Interviewer: The target is thioredoxin: MAEVIHATKNDFDKLLADNAVVLVDFWATWCGPCRMVAPIMEQLAVKYAGRAVIAKVDVDEQNELAERFSVMSIPTVIVFKNGTAAAKSVGSRSFDNYCDMLDGALA

The starting design is a 91-residue minibinder: SFEEFDELFADVEEFMRERDLDYEVFPRVLFRIARHLRRNGDEGFEELKAELREFMREHLDEEAFEENWEEIEELLDRFARLIREFLRRNR

The predicted pose of the binder on its target:
């Protein structure tokens, strides 16, 4: 079953180690634009099942992760390839734009 | 409530659209406010606002910034109030 993973500081490094491509959505509950991105993340998890992991990081609960990756606004989406940030998008973007980021990393 | 946050974000978007302001600046400013209040409460908040004023001055057209600062500050203060209420309920 393809699901969006809710990552924490305690499991984040393992998530990147176990999966070659991981898309991470940095968000918060008070952020209206972030809630508009949430259904897109669910769609991506289904589309990329078995090829990439789609994760979310709540910046209010996981402040250290937001700092570690220099997140300065939300929503921010970072695609990791082999544990290294390979693409970054700030602001809400379309499903197709996130697909382009994932496809680039998967290539 | 999340409706109050959604109303604020809609007002910010409309404010920026009506004045042709760079809408990418507000998300960065609001994020800094939320992070500051979570870490420090009200300690240092006035200093933060002074820093944010200079940040916005540098990233907006100077004339548009000076004409609109009072309205911008009201939006920032409204956001800060909502964040304080959010943090109180979730602690």
């Amino acid at each position: 079953m393809a699901e969006v993973i809710h990552a924490t500081k305690n499991d984040f490094d393992k998530l990147l180690a176990d999966n070659a491509v991981v898309l991470v959505d940095f968000w918060a509950t008070w952020c209206g634009p972030c809630r508009m991105v949430a259904p897109i993340m669910e769609q991506l998890a289904v589309k990329y099942a078995g090829r990439a992991v789609i994760a979310k990081v709540d910046v209010d609960e996981q402040n250290e992760l937001a700092e570690r990756f220099s997140v300065m606004s939300i929503p921010t989406v970072i695609v990791f390839k082999n544990g290294t940030a390979a693409a970054k998008s700030v602001g809400s973007r379309s499903f197709d734009n996130y697909c382009d980021m994932l496809d680039g990393a998967l290539a | 409530s999340f409706e109050e946050f959604d109303e604020l974000f809609a007002d910010v978007e409309e404010f920026m659209r009506e004045r042709d302001l760079d809408y990418e600046v507000f998300p960065r400013v609001l994020f800094r406010i939320a992070r500051h209040l979570r870490r420090n409460g009200d300690e240092g908040f006035e200093e933060l606002k002074a820093e944010l004023r200079e940040f916005m001055r540098e990233h907006l057209d100077e004339e548009a910034f000076e004409e609109n600062w009072e309205e911008i500050e009201e939006l920032l203060d409204r956001f800060a109030r909502l964040i304080r209420e959010f943090l109180r309920r979730n602690r």

How does it sit on the target?

Designer: It surrounds the target's loop residue Trp30 with Phe2, Phe5 and Phe9 from helix 1, Ala34 from helix 2, and Phe79, Ile83 and Phe86 from helix 4. Binder Phe31 rests on a neighbouring, largely hydrophobic patch, while binder Asp6 and Arg39 form salt bridges with target Arg35 and Glu67, respectively. All structures and binding effects here are computed predictions, not measurements.

Interviewer: Each step mutates the binder, working from the running best. Is aspartate 6 to tryptophan favourable for binding?

Designer: No, it is predicted to be strongly unfavourable. The tryptophan lies against target Gly32, Arg35 and Met36, but the salt bridge is gone. Binder Phe2 also loses target Trp30, and binder Phe31 loses target Val59. Extra bulk seems a poor exchange for the charge pair.

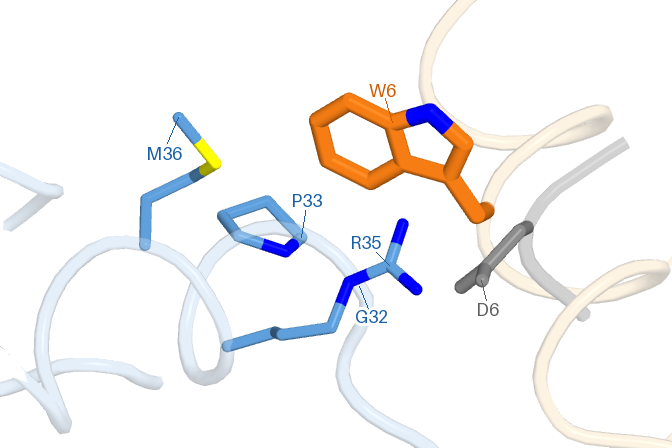
Aspartate 6 to tryptophan near target Gly32, Arg35 and Met36, with the old side chain gray, the new one orange and target residues blue. Throughout, dashed lines are the polar contacts of just the one model drawn; only those that persist from model to model count as bonds in the text.

Interviewer: Good or bad for binding: phenylalanine 79 to valine with isoleucine 83 to tryptophan?

Designer: Very bad, by prediction. Both original helix 4 residues touch target Trp30, and the mutant cannot be placed reliably. Shrinking one and enlarging the other may distort the pocket, though neither can be blamed alone.

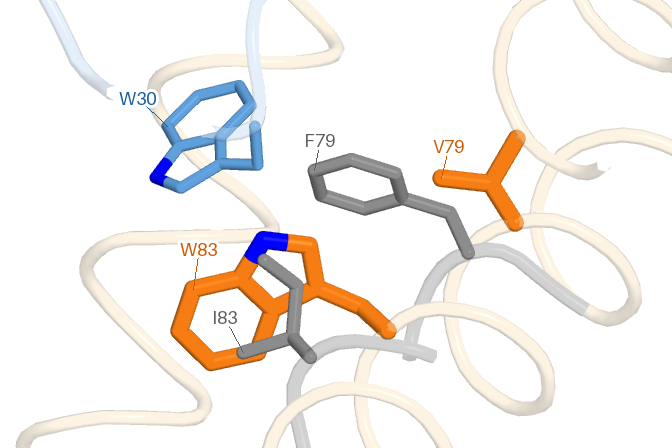
Phenylalanine 79 to valine and isoleucine 83 to tryptophan, with target Trp30.

Interviewer: How would you rate aspartate 6 to tryptophan with phenylalanine 9 to isoleucine for affinity?

Designer: The prediction is strongly negative. Helix 1 gives up both its salt bridge and the ring that meets target Trp30, Cys31 and Pro33. No dependable pose emerges, so the new contacts are unknown.

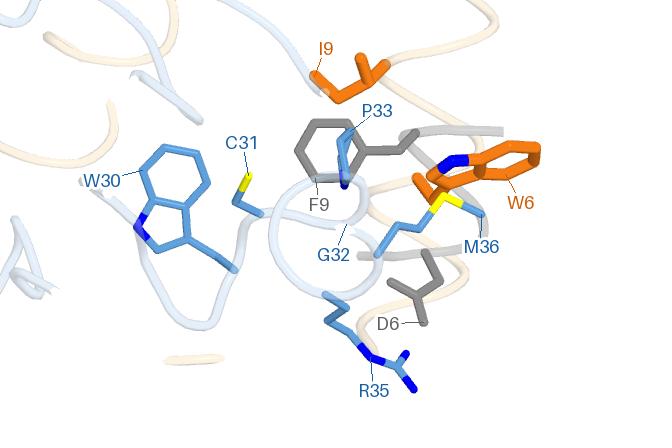
Aspartate 6 to tryptophan and phenylalanine 9 to isoleucine, near target Trp30, Pro33 and Arg35.

Interviewer: Is aspartate 6 to leucine with phenylalanine 31 to leucine a favourable change?

Designer: No, it is modelled as far worse, with an uncertain placement. Leu6 cannot pair with the charge of target Arg35. Leu31 may be too small for the patch that Phe31 covers: target Val59, Val71, Met72, Ser73 and Ile74. Either could be responsible.

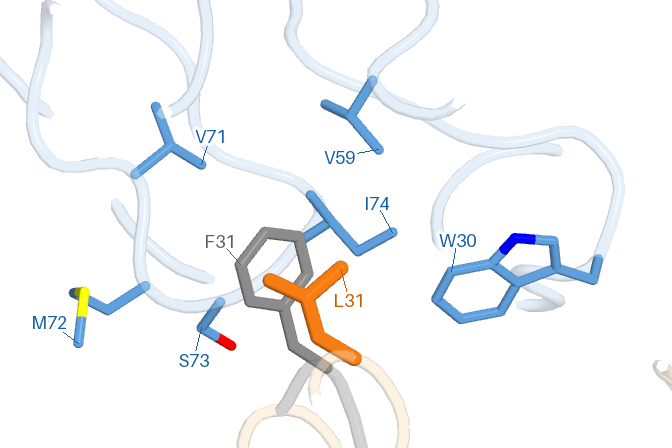
Phenylalanine 31 to leucine, with target Val59 and Val71 through Ile74.

Interviewer: Good or bad: phenylalanine 2 to glutamine with alanine 34 to isoleucine?

Designer: Bad, by a large predicted margin, and the complex has no clear arrangement. Glutamine removes a hydrophobic contact with target Thr29, Trp30 and Arg35. Binder Ala34 already touches that tryptophan, so isoleucine might crowd it.

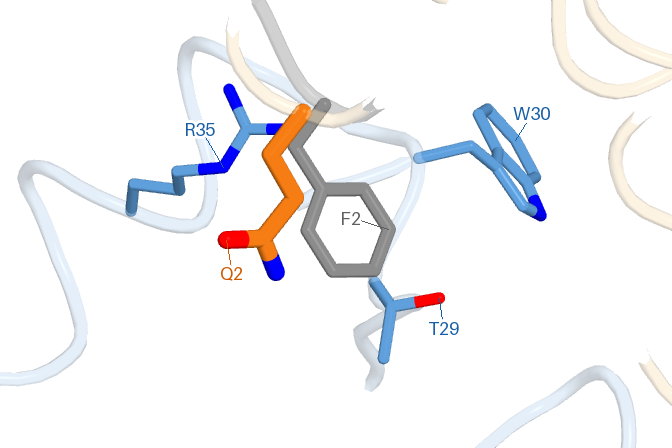
Phenylalanine 2 to glutamine, with target Thr29, Trp30 and Arg35.

Interviewer: Rate phenylalanine 5 to valine: positive, negative or null?

Designer: Strongly negative, as computed. Phe5 sits against target Trp30, whereas the shorter valine only grazes it, and binder Phe2 loses its contact there too. This single mutation suggests that helix 1 needs the ring's reach to enclose the tryptophan.

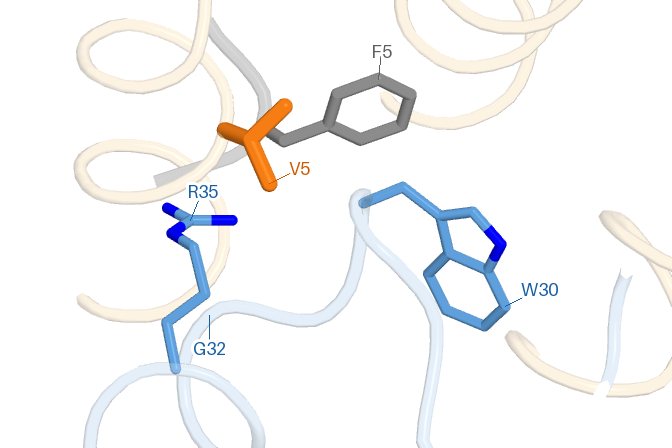
Phenylalanine 5 to valine, with target Trp30, Gly32 and Arg35.

Interviewer: Could you say whether the binder's arginine 35 to isoleucine, with phenylalanine 79 to alanine, is favourable?

Designer: It is predicted to be very unfavourable, without a trustworthy pose. Binder Arg35, on helix 2, only brushes target Asn63 and Val71. Alanine at 79 probably leaves a gap beside target Trp30, but this step cannot separate the effects.

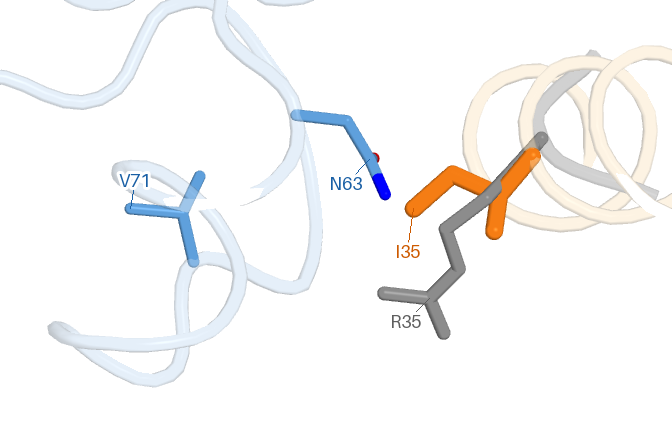
Binder arginine 35 to isoleucine, with target Asn63 and Val71.

Interviewer: Is aspartate 6 to glutamine good or bad for binding?

Designer: Very bad, in the prediction, and the binder no longer docks convincingly. Glutamine is polar but neutral, so it cannot keep the salt bridge to target Arg35. Alongside the tryptophan result, that points to the negative charge as what matters.

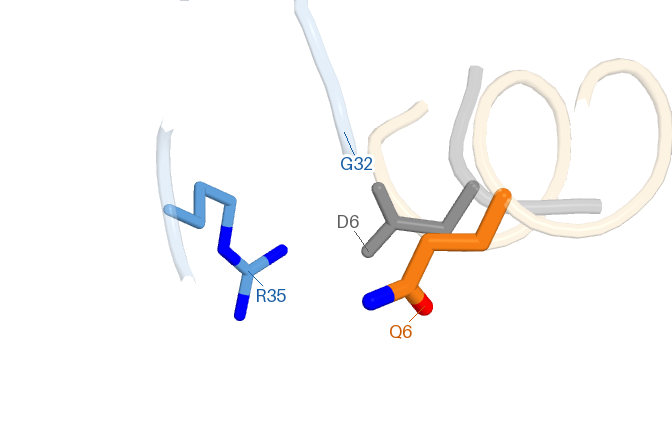
Aspartate 6 to glutamine, with target Gly32 and Arg35.

Interviewer: How does phenylalanine 79 to tyrosine with isoleucine 83 to alanine rate?

Designer: Strongly negative for predicted affinity, with the pose unresolved. Both positions line the pocket for target Trp30. Tyrosine might bury a hydroxyl without a partner, and alanine removes hydrophobic surface, so either might hurt.

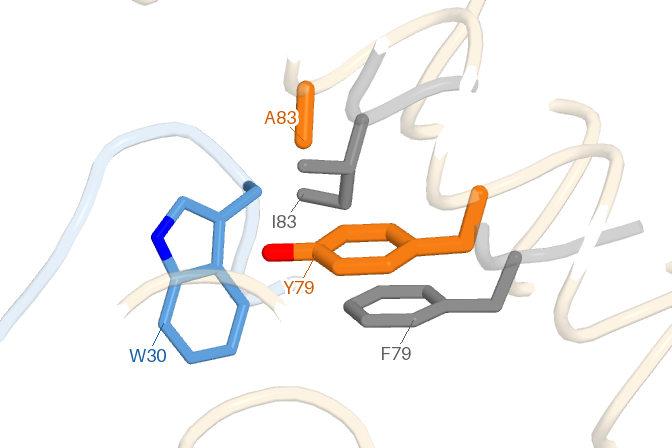
Phenylalanine 79 to tyrosine and isoleucine 83 to alanine, with target Trp30.

Interviewer: Would phenylalanine 9 to methionine with arginine 38 to methionine be favourable?

Designer: No, expected binding is far worse, and no reliable complex emerges. A flexible methionine may not replace Phe9's flat face against target Trp30 and Pro33. On helix 2, the other mutation removes a positive charge beside target Asp60 and Asn63.

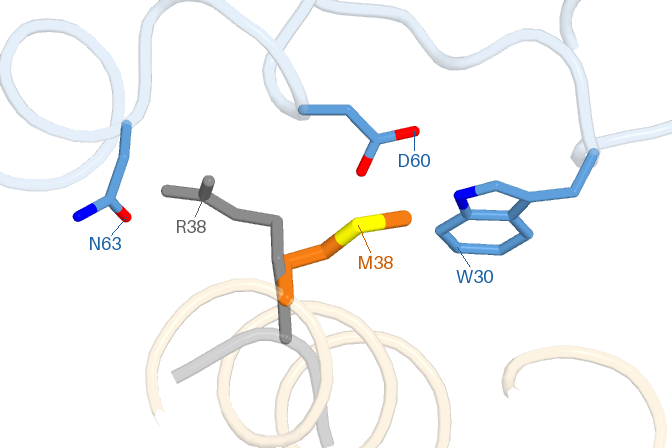
Arginine 38 to methionine, with target Trp30, Asp60 and Asn63.

Interviewer: Good or bad: phenylalanine 2 to aspartate with phenylalanine 31 to arginine?

Designer: Very bad, as modelled, with the binder's position in doubt. Charges replace the rings beside target Trp30 and the Val71 patch, and burying them is probably costly. The starting design remains the running best.

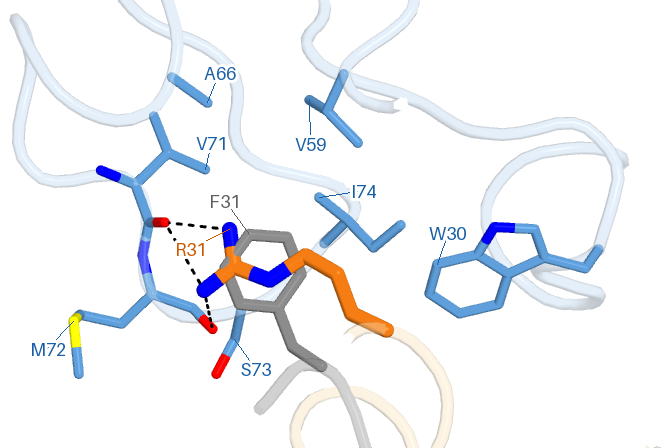
Phenylalanine 31 to arginine, with target Val59, Ala66 and Val71 through Ile74.

Interviewer: Rate phenylalanine 31 to tyrosine for affinity.

Designer: Positive, by prediction, and it becomes the running best. Tyrosine meets the same target residues: Val59, Val71, Met72, Ser73 and Ile74. Unlike leucine or arginine, it preserves the aromatic ring. Its hydroxyl may suit the patch's polar edge, but the unchanged contacts do not explain the gain.

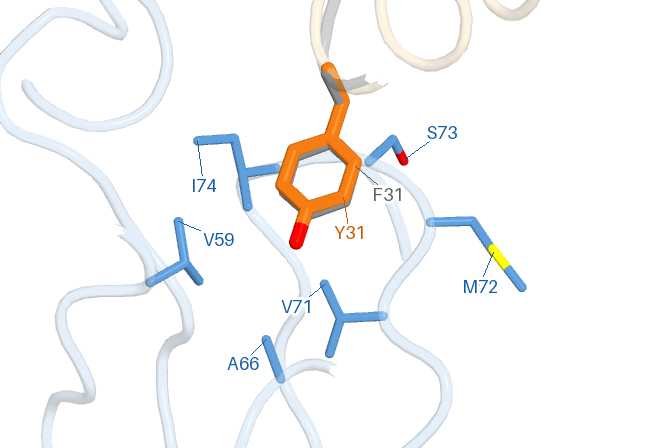
Phenylalanine 31 to tyrosine, with target Val59, Ala66 and Val71 through Ile74.

Interviewer: Is phenylalanine 9 to isoleucine favourable on its own?

Designer: No, it is computed to be far worse than the Tyr31 design. Phe9 touches target Trp30, Cys31 and Pro33, while isoleucine holds no lasting contact. Hydrophobicity alone seems insufficient without the ring's shape and reach.

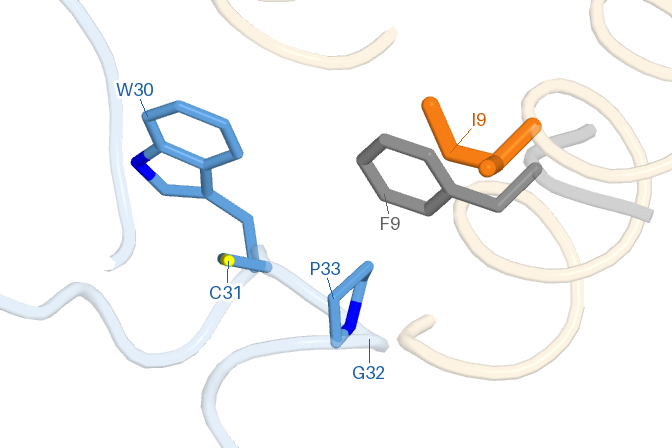
Phenylalanine 9 to isoleucine, with target Trp30 through Pro33.

Interviewer: Good or bad for binding: phenylalanine 2 to leucine with phenylalanine 9 to tyrosine?

Designer: Good, as predicted, and both join Tyr31 in the running best. Tyr9 keeps the ring against target Trp30, Cys31 and Pro33. Position 2 trades target Thr29 and Trp30 for target Arg35, while binder Phe86 picks up target Thr29. Neither mutation can take the credit alone.

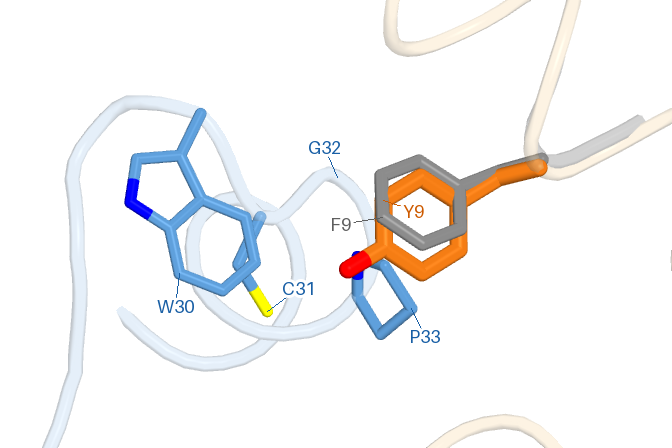
Phenylalanine 9 to tyrosine, with target Trp30 through Pro33.

Interviewer: Positive, negative or null: the binder's arginine 35 to glutamine?

Designer: Most likely null, going by the prediction. Neither side chain consistently reaches the target in this design, which may be why the swap matters little. It is not carried forward.

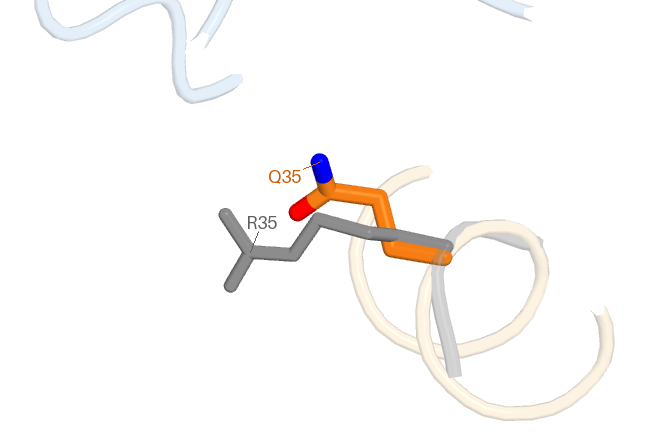
Binder arginine 35 to glutamine, with no target residue near enough to draw.

Interviewer: Is glutamate 14 to arginine with phenylalanine 86 to tyrosine favourable?

Designer: It is predicted to be neutral, so neither is kept. Position 14, on helix 1, has no stable target contact either way. Tyr86 meets target Thr29 and Trp30 just as Phe86 does, suggesting that either ring serves.

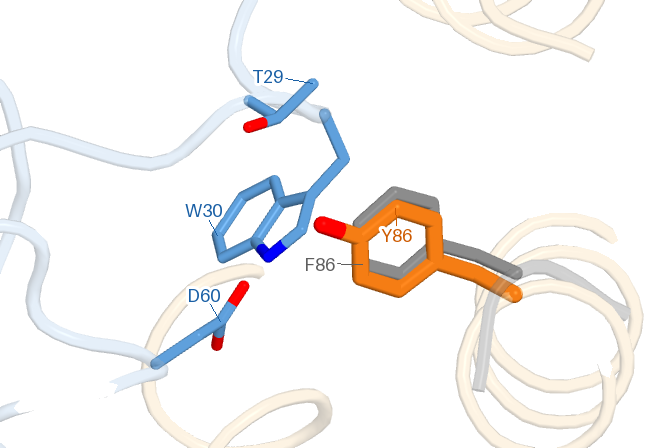
Phenylalanine 86 to tyrosine, with target Thr29, Trp30 and Asp60.

Interviewer: Good or bad: glutamate 24 to glutamine with glutamate 62 to proline?

Designer: Neither, as modelled, and the running best stands. Glu24, on helix 2, only skims target Arg93, and glutamine loses that marginal contact. Position 62, on helix 4, does not engage the target before or after.

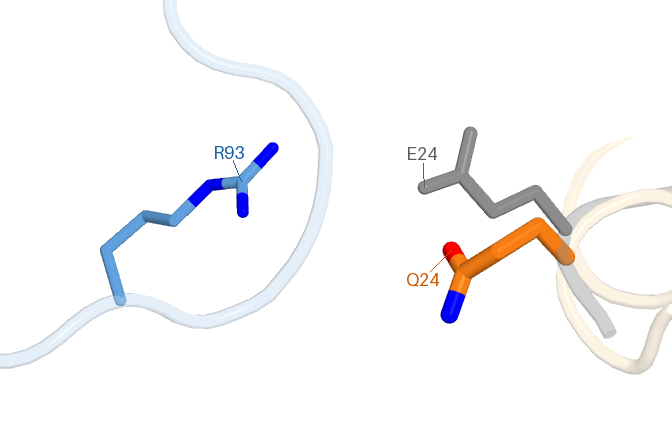
Glutamate 24 to glutamine, with target Arg93.

Interviewer: How would you rate proline 27 to serine with asparagine 90 to histidine?

Designer: Positive for predicted affinity, and both are kept. Ser27, like the proline, lightly touches target Ser73 and Ile74, and position 90 on helix 4 has no steady partner either way. The gains appear elsewhere: binder Glu24 hydrogen-bonds to target Ser73 and rests against target Val90, and binder Leu2 reaches target Thr29. Replacing proline may let helix 2 settle differently, but that mutation is not isolated.

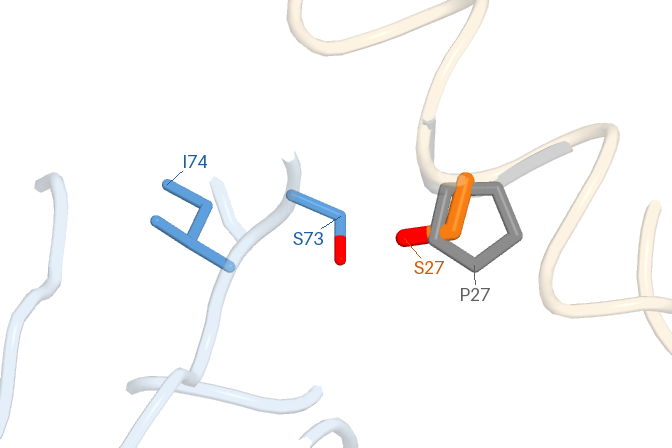
Proline 27 to serine, with target Ser73 and Ile74.

Interviewer: Which design is best overall?

Designer: The one carrying Leu2, Tyr9, Ser27, Tyr31 and His90. It is predicted to be far better than the start, with a confidently modelled interface.

Its sequence is: SLEEFDELYADVEEFMRERDLDYEVFSRVLYRIARHLRRNGDEGFEELKAELREFMREHLDEEAFEENWEEIEELLDRFARLIREFLRRHR

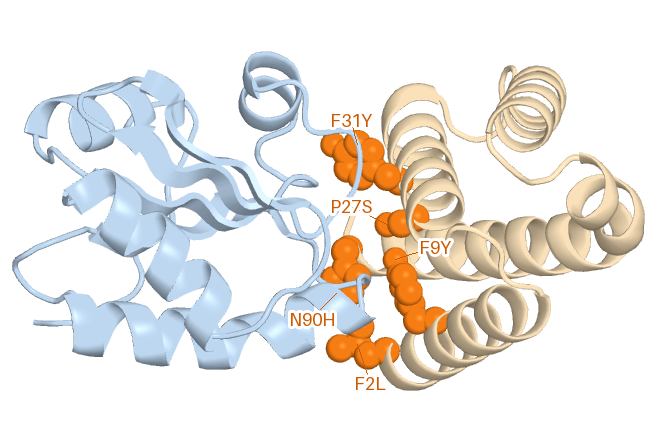
The final complex, with the target pale blue, the binder pale orange and side chains that differ from the start as orange spheres.

Interviewer: What does this target want from a binder?

Designer: The predictions favour a hydrophobic enclosure for target Trp30, built from binder Phe5, Tyr9, Ala34, Phe79, Ile83 and Phe86. The case for rings is clearest at binder positions 5 and 9, while 86 accepts phenylalanine or tyrosine and 2 can be leucine. For the target patch from Val71 to Ile74, they favour tyrosine at binder position 31.

Around that core they favour complementary polar groups, most clearly binder Asp6 opposite target Arg35. In the final model, binder Arg38 pairs with target Asp60, binder Arg35 and Arg39 with target Glu67, and binder Glu24 with target Ser73.

They argue against neutralising binder position 6 or putting short, branched side chains at 5 and 9. On the weaker evidence of paired mutations, they also discourage removing the ring at 31 or reshaping the pocket at 34, 79 and 83.